The surface this binder covers runs along a strand of the target and across neighboring loops and helices. The target is a LysR family transcriptional regulator from Actinomycetes, and the design is a 78-residue minibinder.

Target sequence: MEIRQIECFLAVSESLSFRVAGESLGIGQPAVSGQVARLERELGQRLFERTSRVVRLTPAGQRLVPEARSILASVDRARAAVAVPGEPVSLRLGSSTGLGQRLDLLLETMNRTDPDVSVELGTYATTTRLDRVRSGQLDAAFVRGVETAAGLDVIPVWDDPLLVAMPTTHPAAGEASVDLAALASLPLWLVPRKANAPLVDLVMSACAAAGFEPTFGSRASKLPETLASIGNGGGWTVVYAPHAQQLRHERVAFRPVDPQVTMPTCVALQQGSRSRLLTRLIAACAEVRERADDQQS

Starting binder: MNIFERFEEALEEAARTMRDPEELMRYARSLYEEAKRYLRENLRSLTPEERRSFRRFQSFYNTLMERMGGYYGDMWWA

The predicted pose of the binder on its target:
Amino acid sequence: MEIRQIECFLAVSESLSFRVAGESLGIGQPAVSGQVARLERELGQRLFERTSRVVRLTPAGQRLVPEARSILASVDRARAAVAVPGEPVSLRLGSSTGLGQRLDLLLETMNRTDPDVSVELGTYATTTRLDRVRSGQLDAAFVRGVETAAGLDVIPVWDDPLLVAMPTTHPAAGEASVDLAALASLPLWLVPRKANAPLVDLVMSACAAAGFEPTFGSRASKLPETLASIGNGGGWTVVYAPHAQQLRHERVAFRPVDPQVTMPTCVALQQGSRSRLLTRLIAACAEVRERADDQQS
Amino acid sequence: MNIFERFEEALEEAARTMRDPEELMRYARSLYEEAKRYLRENLRSLTPEERRSFRRFQSFYNTLMERMGGYYGDMWWA
């Protein structure tokens, strides 16, 4: 089994076209087809089904995709391990949305302290991020409200306060901070629990501690629509404080919660992995935490 | 002005003037892919200044796309 065969297999799996795969690899379509055919013979399984017009993965091909990606990630790591000192290295970093100022500070810090590191940032759902760290497709990922994950080390880096987004016309909007009980009569706009259990559980727990059980508004999907509904007097939601710094709406007020409600943010990486690159990432996150704590105090 | 500084300037102008967020994100991705292609093709000949300029452009791209996803994307709580 050869690295070139795996490259050809993945290229075809992504485009579902031997011609497009050939173009992406800079070789002819017959060469791609020959490499895939050799791989199929060696594995004793067809990886693609072909008709005169359609290319699709077989069940065996579908199972091979994550393993093939892991193989190529390992090849890339092997090349990086022998790279000349001072040659640029890539940090493949997974993120959620809503890091806001935390991301700005992290990238600024990394540019200053580790000028030979290039950050390749991707945004994915939490399950996908964790799976890609497990497979080696990502070097690390940010996750929120996760204490443990199978096969991964989960390292706390900072806590993000929640703010309430509410109508500017609500009496609580005139206060420096908000007791959630003041919002008990307004519908709460929040994603379903299955979409983000840590956030939903944190908010529900905070409401219970404030003495009420919220009623839910319509399912939230996009922030502009949610903010517009809130601004028309239609409810409230929560936003992470560093994300809220980037938001503006004429009819929506953003206020801290009292008592404070925070979401832990962590970095997930392969269990036992402590490369120089990952050590530098964790150090940069610690600097980001210190700078943000100073600004909040 | 090196090529990465030109990419950064183009994206800054687009961020100020484009009104359609999906069009802006598509344009930003196209600039970023072009910048990455240029980097790969010229890896051994780039000056330290050019490498720093690429990292500045990449950082701007990363923050812009994260902000756009956090506002216009379906996963703003994810």
């Amino acid at each position: 089994m050869e690295i070139r065969q795996i490259e050809c297999f993945l290229a075809v799996s992504e485009s579902l076209s031997f011609r497009v795969a050939g173009e992406s690899l800079g070789i002819g379509q017959p060469a791609v087809s020959g490499q895939v055919a050799r791989l199929e013979r060696e594995l004793g399984q067809r990886l693609f089904e072909r008709t005169s017009r359609v290319v699709r993965l077989t069940p065996a091909g579908q199972r091979l995709v994550p393993e093939a990606r892991s193989i190529l990630a390992s090849v890339d790591r092997a090349r990086a391990a022998v790279a000349v000192p001072g040659e640029p290295v890539s940090l493949r970093l997974g993120s959620s949305t809503g890091l806001g100022q935390r991301l700005d500070l992290l990238l600024e810090t990394m540019n200053r302290t580790d000028p030979d590191v290039s950050v390749e940032l991707g945004t994915y759902a939490t399950t996908t991020r964790l799976d890609r760290v497990r497979s080696g497709q990502l070097d690390a990922a940010f996750v929120r409200g996760v204490e443990t994950a199978a096969g991964l080390d989960v390292i706390p880096v900072w806590d993000d306060p929640l703010l309430v987004a509410m109508p500017t016309t609500h009496p609580a909007a005139g206060e420096a901070s908000v007791d959630l009980a003041a919002l008990a009569s307004l519908p709460l706009w929040l994603v379903p629990r299955k979409a983000n259990a840590p956030l939903v559980d944190l908010v529900m727990s905070a409401c219970a501690a404030a003495g009420f059980e919220p009623t839910f508004g319509s399912r939230a999907s996009k922030l502009p629509e949610t903010l517009a509904s809130i601004g028309n007097g239609g409810g409230w939601t929560v936003v992470y404080a560093p994300h809220a710094q980037q938001l503006r709406h004429e009819r929506v007020a953003f206020r801290p919660v009292d008592p404070q409600v925070t979401m832990p943010t962590c970095v997930a990486l392969q269990q036992g992995s402590r490369s120089r690159l990952l050590t530098r990432l964790i150090a940069a996150c610690a600097e980001v935490r210190e700078r943000a704590d100073d600004q909040q105090s | 002005m090196n090529i990465f500084e030109r990419f950064e300037e183009a994206l800054e102008e687009a961020a100020r003037t484009m009104r359609d967020p999906e069009e802006l994100m598509r344009y930003a991705r196209s600039l970023y892919e072009e910048a990455k292609r240029y980097l790969r093709e010229n890896l051994r000949s780039l000056t330290p200044e050019e490498r720093r300029s690429f990292r500045r452009f990449q950082s701007f791209y990363n923050t812009l796309m994260e902000r756009m996803g956090g506002y216009y994307g379906d996963m703003w709580w994810a």

All structures and outcomes here come from making and comparing computer predictions, not from measurements. Each round makes one or more replacements in the running best, initially the starting binder.

What does adding a methyl group do, with Gly70→Ala in the binder's third helix? The glycine backbone hydrogen-bonds to target His243. The design comes out ahead in the prediction and becomes the running best. Alanine rests against His243, and probably both fills a small space and steadies the helix.

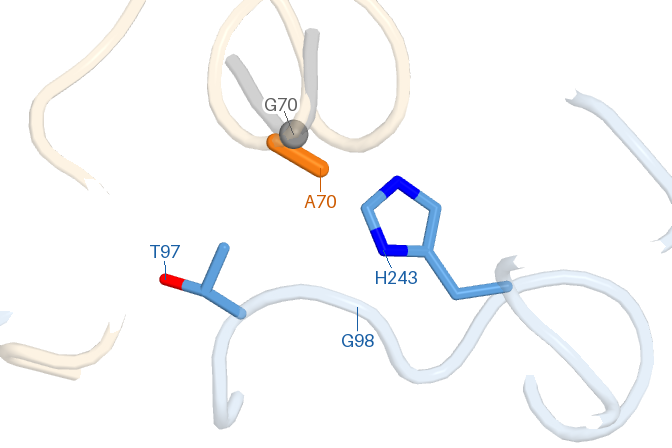
Gly70→Ala, with the old residue in gray, the new in orange, and target Thr97, Gly98 and His243 in blue. Here and below, any dashes link polar atoms that lie close in one sampled model; only those that persist from model to model count as bonds in the text.

How does Gln58→Ile fare in the same helix? Glutamine hydrogen-bonds to Ser118 and the Val119 backbone on the target's strand. The replacement is expected to hurt and is dropped. Isoleucine only grazes those residues, and its inability to make side-chain hydrogen bonds is the likely cost.

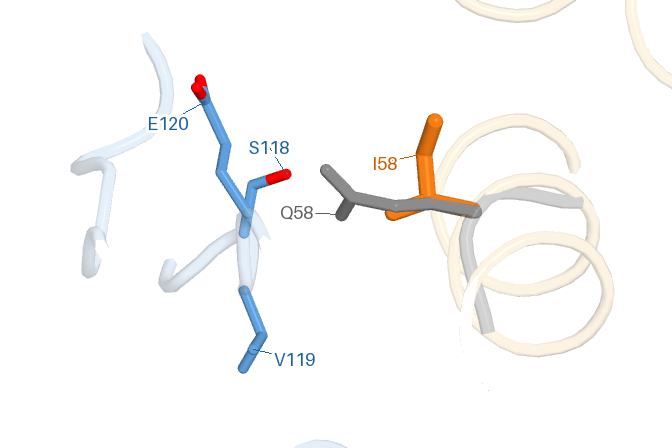
Gln58→Ile beside target Ser118, Val119 and Glu120.

What happens when Lys36→Leu, Tyr72→Phe and Met75→Gly arrive together? The second-helix lysine forms a salt bridge with target Glu120, the tyrosine lies against target Pro224, and the methionine, in the binder's tail, has no steady partner. This round falls far behind in the prediction. Leucine loses the bridge, while phenylalanine and glycine merely brush target Lys222 and Thr97, respectively. Lost charge pairing and packing may both contribute.

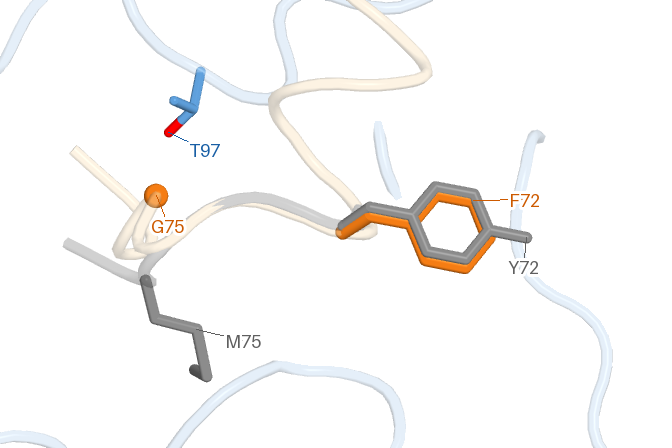
Met75→Gly and Tyr72→Phe with target Thr97, the old binder overlaid on the new pose.

And Tyr32→Lys, Lys36→His and Ala78→Leu? Tyrosine and lysine both hold target Glu120, while the terminal alanine lightly touches target Ser96, Thr97, Thr126 and Arg129. The set is computed to be strongly unfavorable. The new lysine finds no lasting contact, histidine meets Glu120 without a salt bridge, and leucine sits loosely. Binder Gln58 and Ser59 also lose hydrogen bonds, suggesting a wider loosening around the strand.

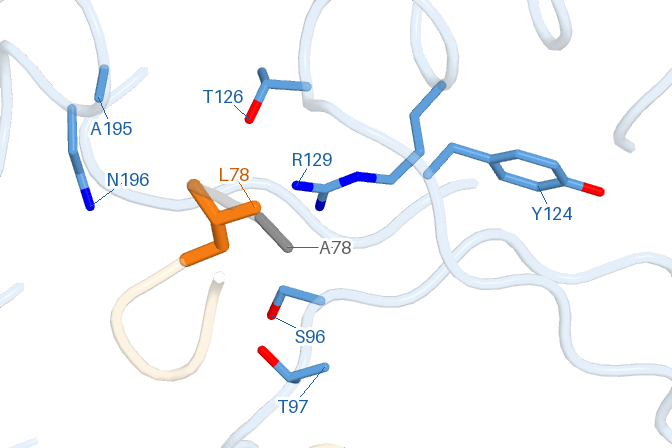
Ala78→Leu among target Ser96, Thr97, Arg129 and Asn196.

Where do Arg55→Ile, Arg67→Asn and Trp77→Thr lead? Binder Arg55 hydrogen-bonds to the backbone of target Pro115, Arg67 pairs with target Asp104, and Trp77 grazes target Ala195. The combination is predicted to be very harmful. The binder shifts, with isoleucine against target Asn111 and the other two new residues making scant contact. Losing both arginines' polar links may be responsible, though no replacement is tested alone.

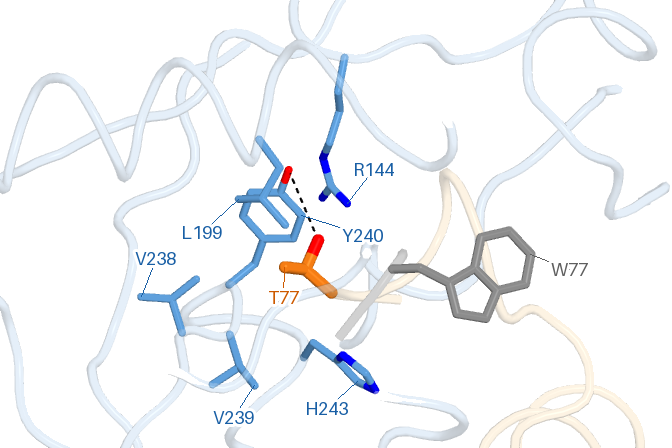
Trp77→Thr near target Arg144 and Tyr240, the old binder overlaid on the new pose.

What follows from Phe54→Pro, Glu66→Met and Ala78→Ser? Phenylalanine skims target Ser118, glutamate hydrogen-bonds to the backbone of target Gly98 and Leu99, and alanine has only its light contacts. These are expected to hurt greatly. Proline makes no steady contact, methionine lies against target Leu103 and Asp104, and serine bonds to target Ser96, Arg129 and Arg144. A helix-disrupting proline and the loss of glutamate's bonds plausibly outweigh those gains.

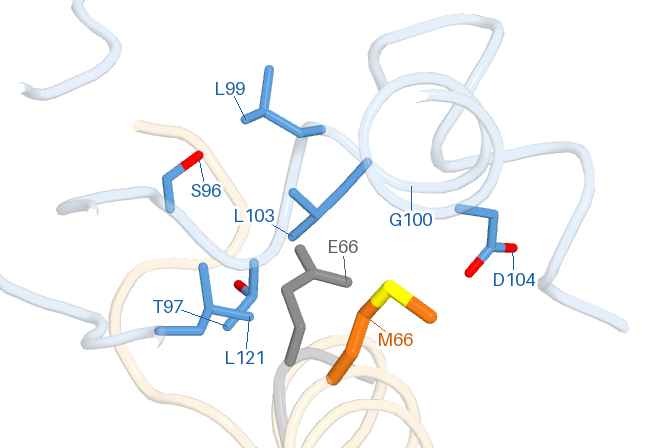
Glu66→Met beside target Leu99, Leu103 and Asp104.

What about Arg55→Leu alone, which removes the side chain bonded to target Pro115? It is predicted to be harmless but no improvement, so arginine stays. Leucine just reaches target Val119, and the binder adopts a different pose. The tie therefore says little about arginine's worth in the original arrangement.

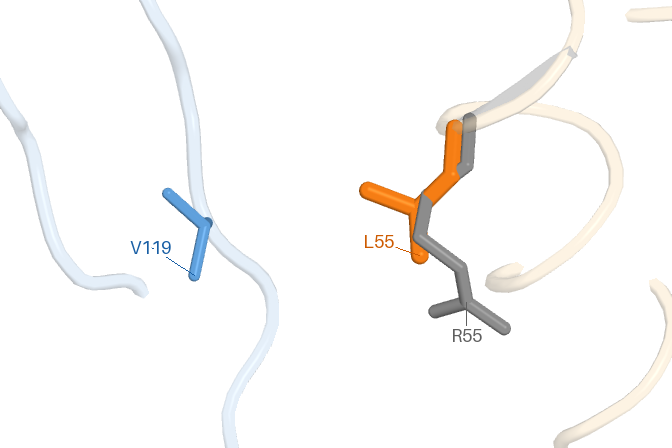
Arg55→Leu near target Val119, the old binder overlaid on the new pose.

How do Leu43→Tyr, Gly69→Leu and Ala78→Asn compare with the running best? The second-helix leucine leans on target Glu87, while glycine and alanine both graze target Thr97. The trio is computed to be favorable, and all three are carried forward. Tyrosine covers target Gly86 and Pro88, and the new leucine meets target Thr123. Asparagine hydrogen-bonds to target Ser96, Thr97, Tyr124, Thr126 and Arg129, partly through its backbone. Added packing and polar bonds may share the credit.

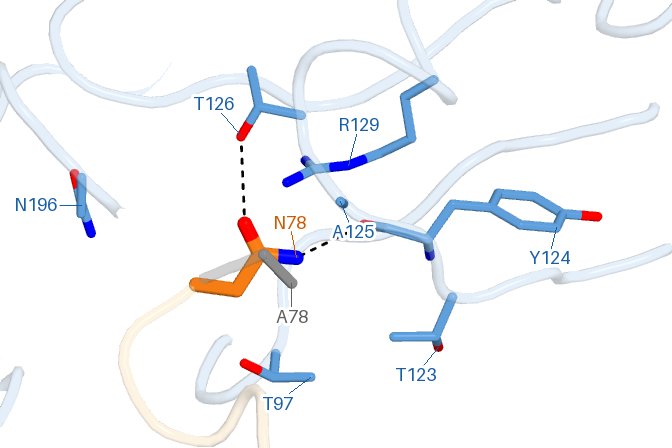
Ala78→Asn among target Thr97, Tyr124, Thr126 and Arg129.

What if two amides become rings, through Asn62→His and Asn78→Tyr? Binder Asn62 bonds to the backbone of target Val119 and touches target Leu121, while Asn78 holds the network just described. The pair is predicted to be helpful and joins the running best. Histidine bonds to the backbones of both Val119 and Leu121. Tyrosine settles among target Thr97, Gly98, Val239, Tyr240 and His243, hydrogen-bonding to the latter two, and the tail's contacts rearrange. Either ring may help by combining a broad surface with a polar group.

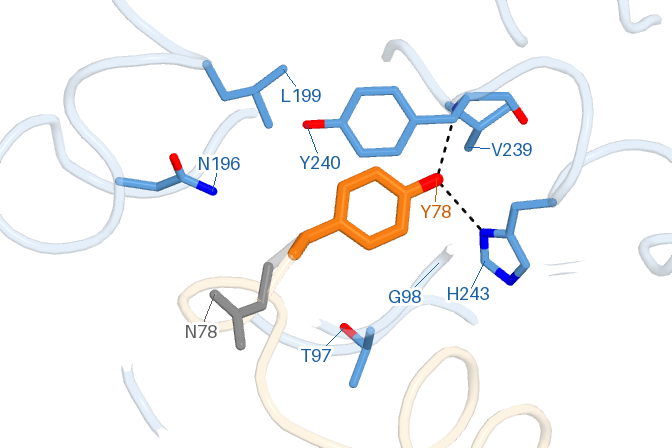
Asn78→Tyr among target Thr97, Gly98, Val239, Tyr240 and His243.

How does Gln58→Arg do alongside the reversal Tyr78→Asn? Glutamine bonds to target Ser118 and Val119, and tyrosine occupies its niche by target Tyr240. The prediction comes out about level, and neither replacement is kept. Arginine hydrogen-bonds to target Asn111 and Ser118, and asparagine to target Ser96 and Thr126. Both may be adequate polar substitutes, or a gain at one position may mask a loss at the other.

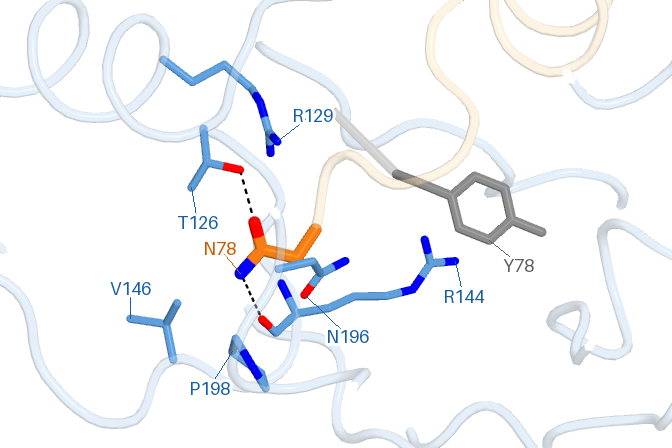
Tyr78→Asn near target Thr126 and Arg129, the old binder overlaid on the new pose.

What is the effect of Arg51→Gln with Ala70→Leu? The arginine has no regular target partner, and the alanine sits against target His243. This design lands far behind in the prediction. Glutamine also stays unengaged, while leucine reaches target Thr97 and Gly98 as well as His243. Binder Glu66, Tyr72 and Met75 each lose a contact, so leucine's bulk may be displacing its neighbors.

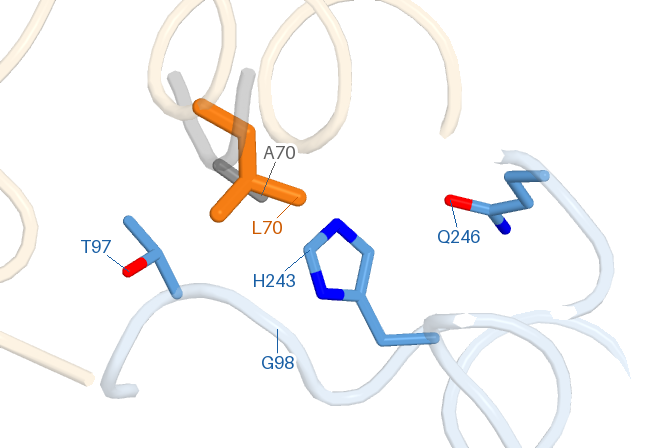
Ala70→Leu beside target Thr97, Gly98 and His243.

How does the binder respond to Leu69→Pro and Trp77→Gln? Leucine touches target Thr123, while tryptophan lies along target Thr123, Tyr124 and Ala125 and shares a backbone hydrogen bond with target Thr97. The round is computed to be highly unfavorable. The binder cannot be placed reliably, so there are no new contacts to explain the result. Proline may distort the third helix, and glutamine lacks tryptophan's broad face.

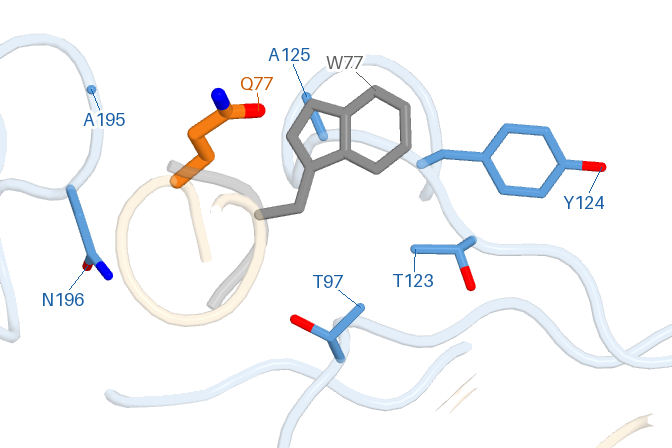
Trp77→Gln with target Thr97, Thr123, Tyr124 and Ala125.

What comes of Ala70→Gly together with Tyr78→Ile? Both old residues contact target His243, and tyrosine also bonds to the backbone of target Tyr240. The pair is predicted to be harmful. Glycine and isoleucine make only glancing contacts, and binder Trp77 loses its backbone bond to target Thr97. This fits the earlier preference for alanine, although losing tyrosine may matter too.

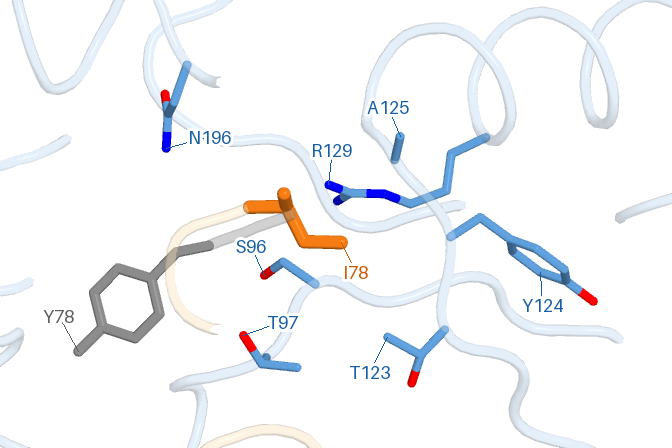
Tyr78→Ile near target Ser96, Thr97 and Asn196.

Which way do His62→Asn, Glu66→Asn and Tyr78→Leu move the design? Each old side chain bonds to the target's backbone: histidine at Val119 and Leu121, glutamate at Gly98 and Leu99, and tyrosine at Tyr240. Together the replacements are expected to hurt badly. Binder Asn62 keeps the Val119 bond, Asn66 bonds instead to target Gly100 and Asp104, and Leu78 moves against target Ala125 and Asn196. The new contacts apparently fail to compensate for those surrendered.

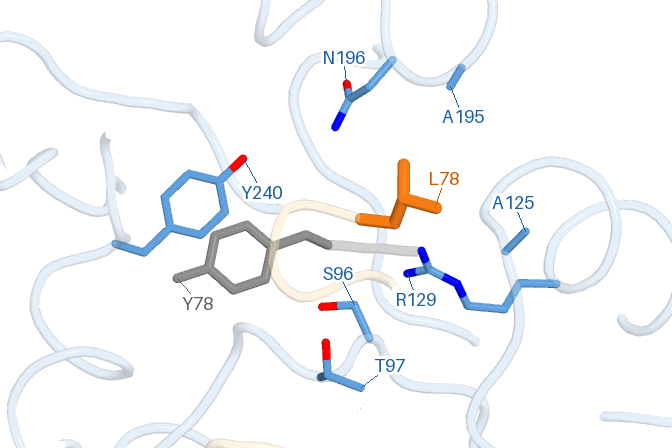
Tyr78→Leu among target Ser96, Ala125, Arg129 and Asn196.

The best design overall carries Leu43→Tyr, Asn62→His, Gly69→Leu, Gly70→Ala and Ala78→Tyr. It comes out far ahead of the start in the prediction, with a confidently modelled interface.

Final binder: MNIFERFEEALEEAARTMRDPEELMRYARSLYEEAKRYLRENYRSLTPEERRSFRRFQSFYHTLMERMLAYYGDMWWY

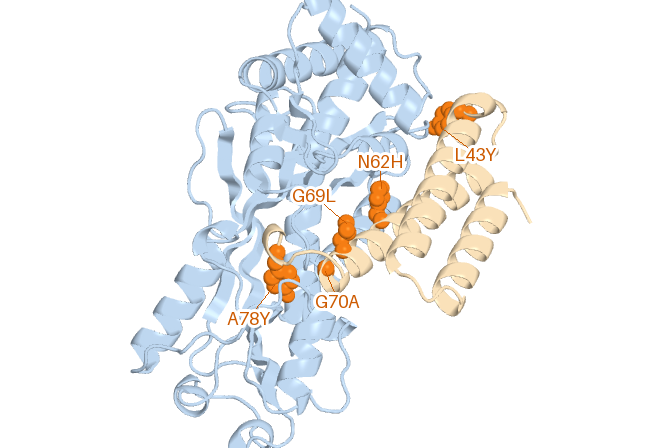
The final complex, with the target in pale blue, the binder in pale orange and side chains that differ from the start as orange spheres.

Along the target's strand, the predictions favor hydrogen-bonding side chains: glutamine over isoleucine at binder position 58, histidine at 62, and Tyr32 and Lys36 around target Glu120. Further along the binder, they favor Glu66 facing the target's loop backbone and a small alanine at 70 against target His243. Binder Tyr43, Leu69 and Trp77 supply packing surface. Position 78 appears to suit a residue that can make several hydrogen bonds, such as tyrosine or asparagine. Of these preferences, only those at 58 and 70 rest on single replacements, and the others are inferred from combinations.

The predictions disfavor designs that put proline in the third helix, glycine or leucine at 70, or a purely aliphatic side chain at 78, as well as those that strip away the polar partners of the target's strand and loops.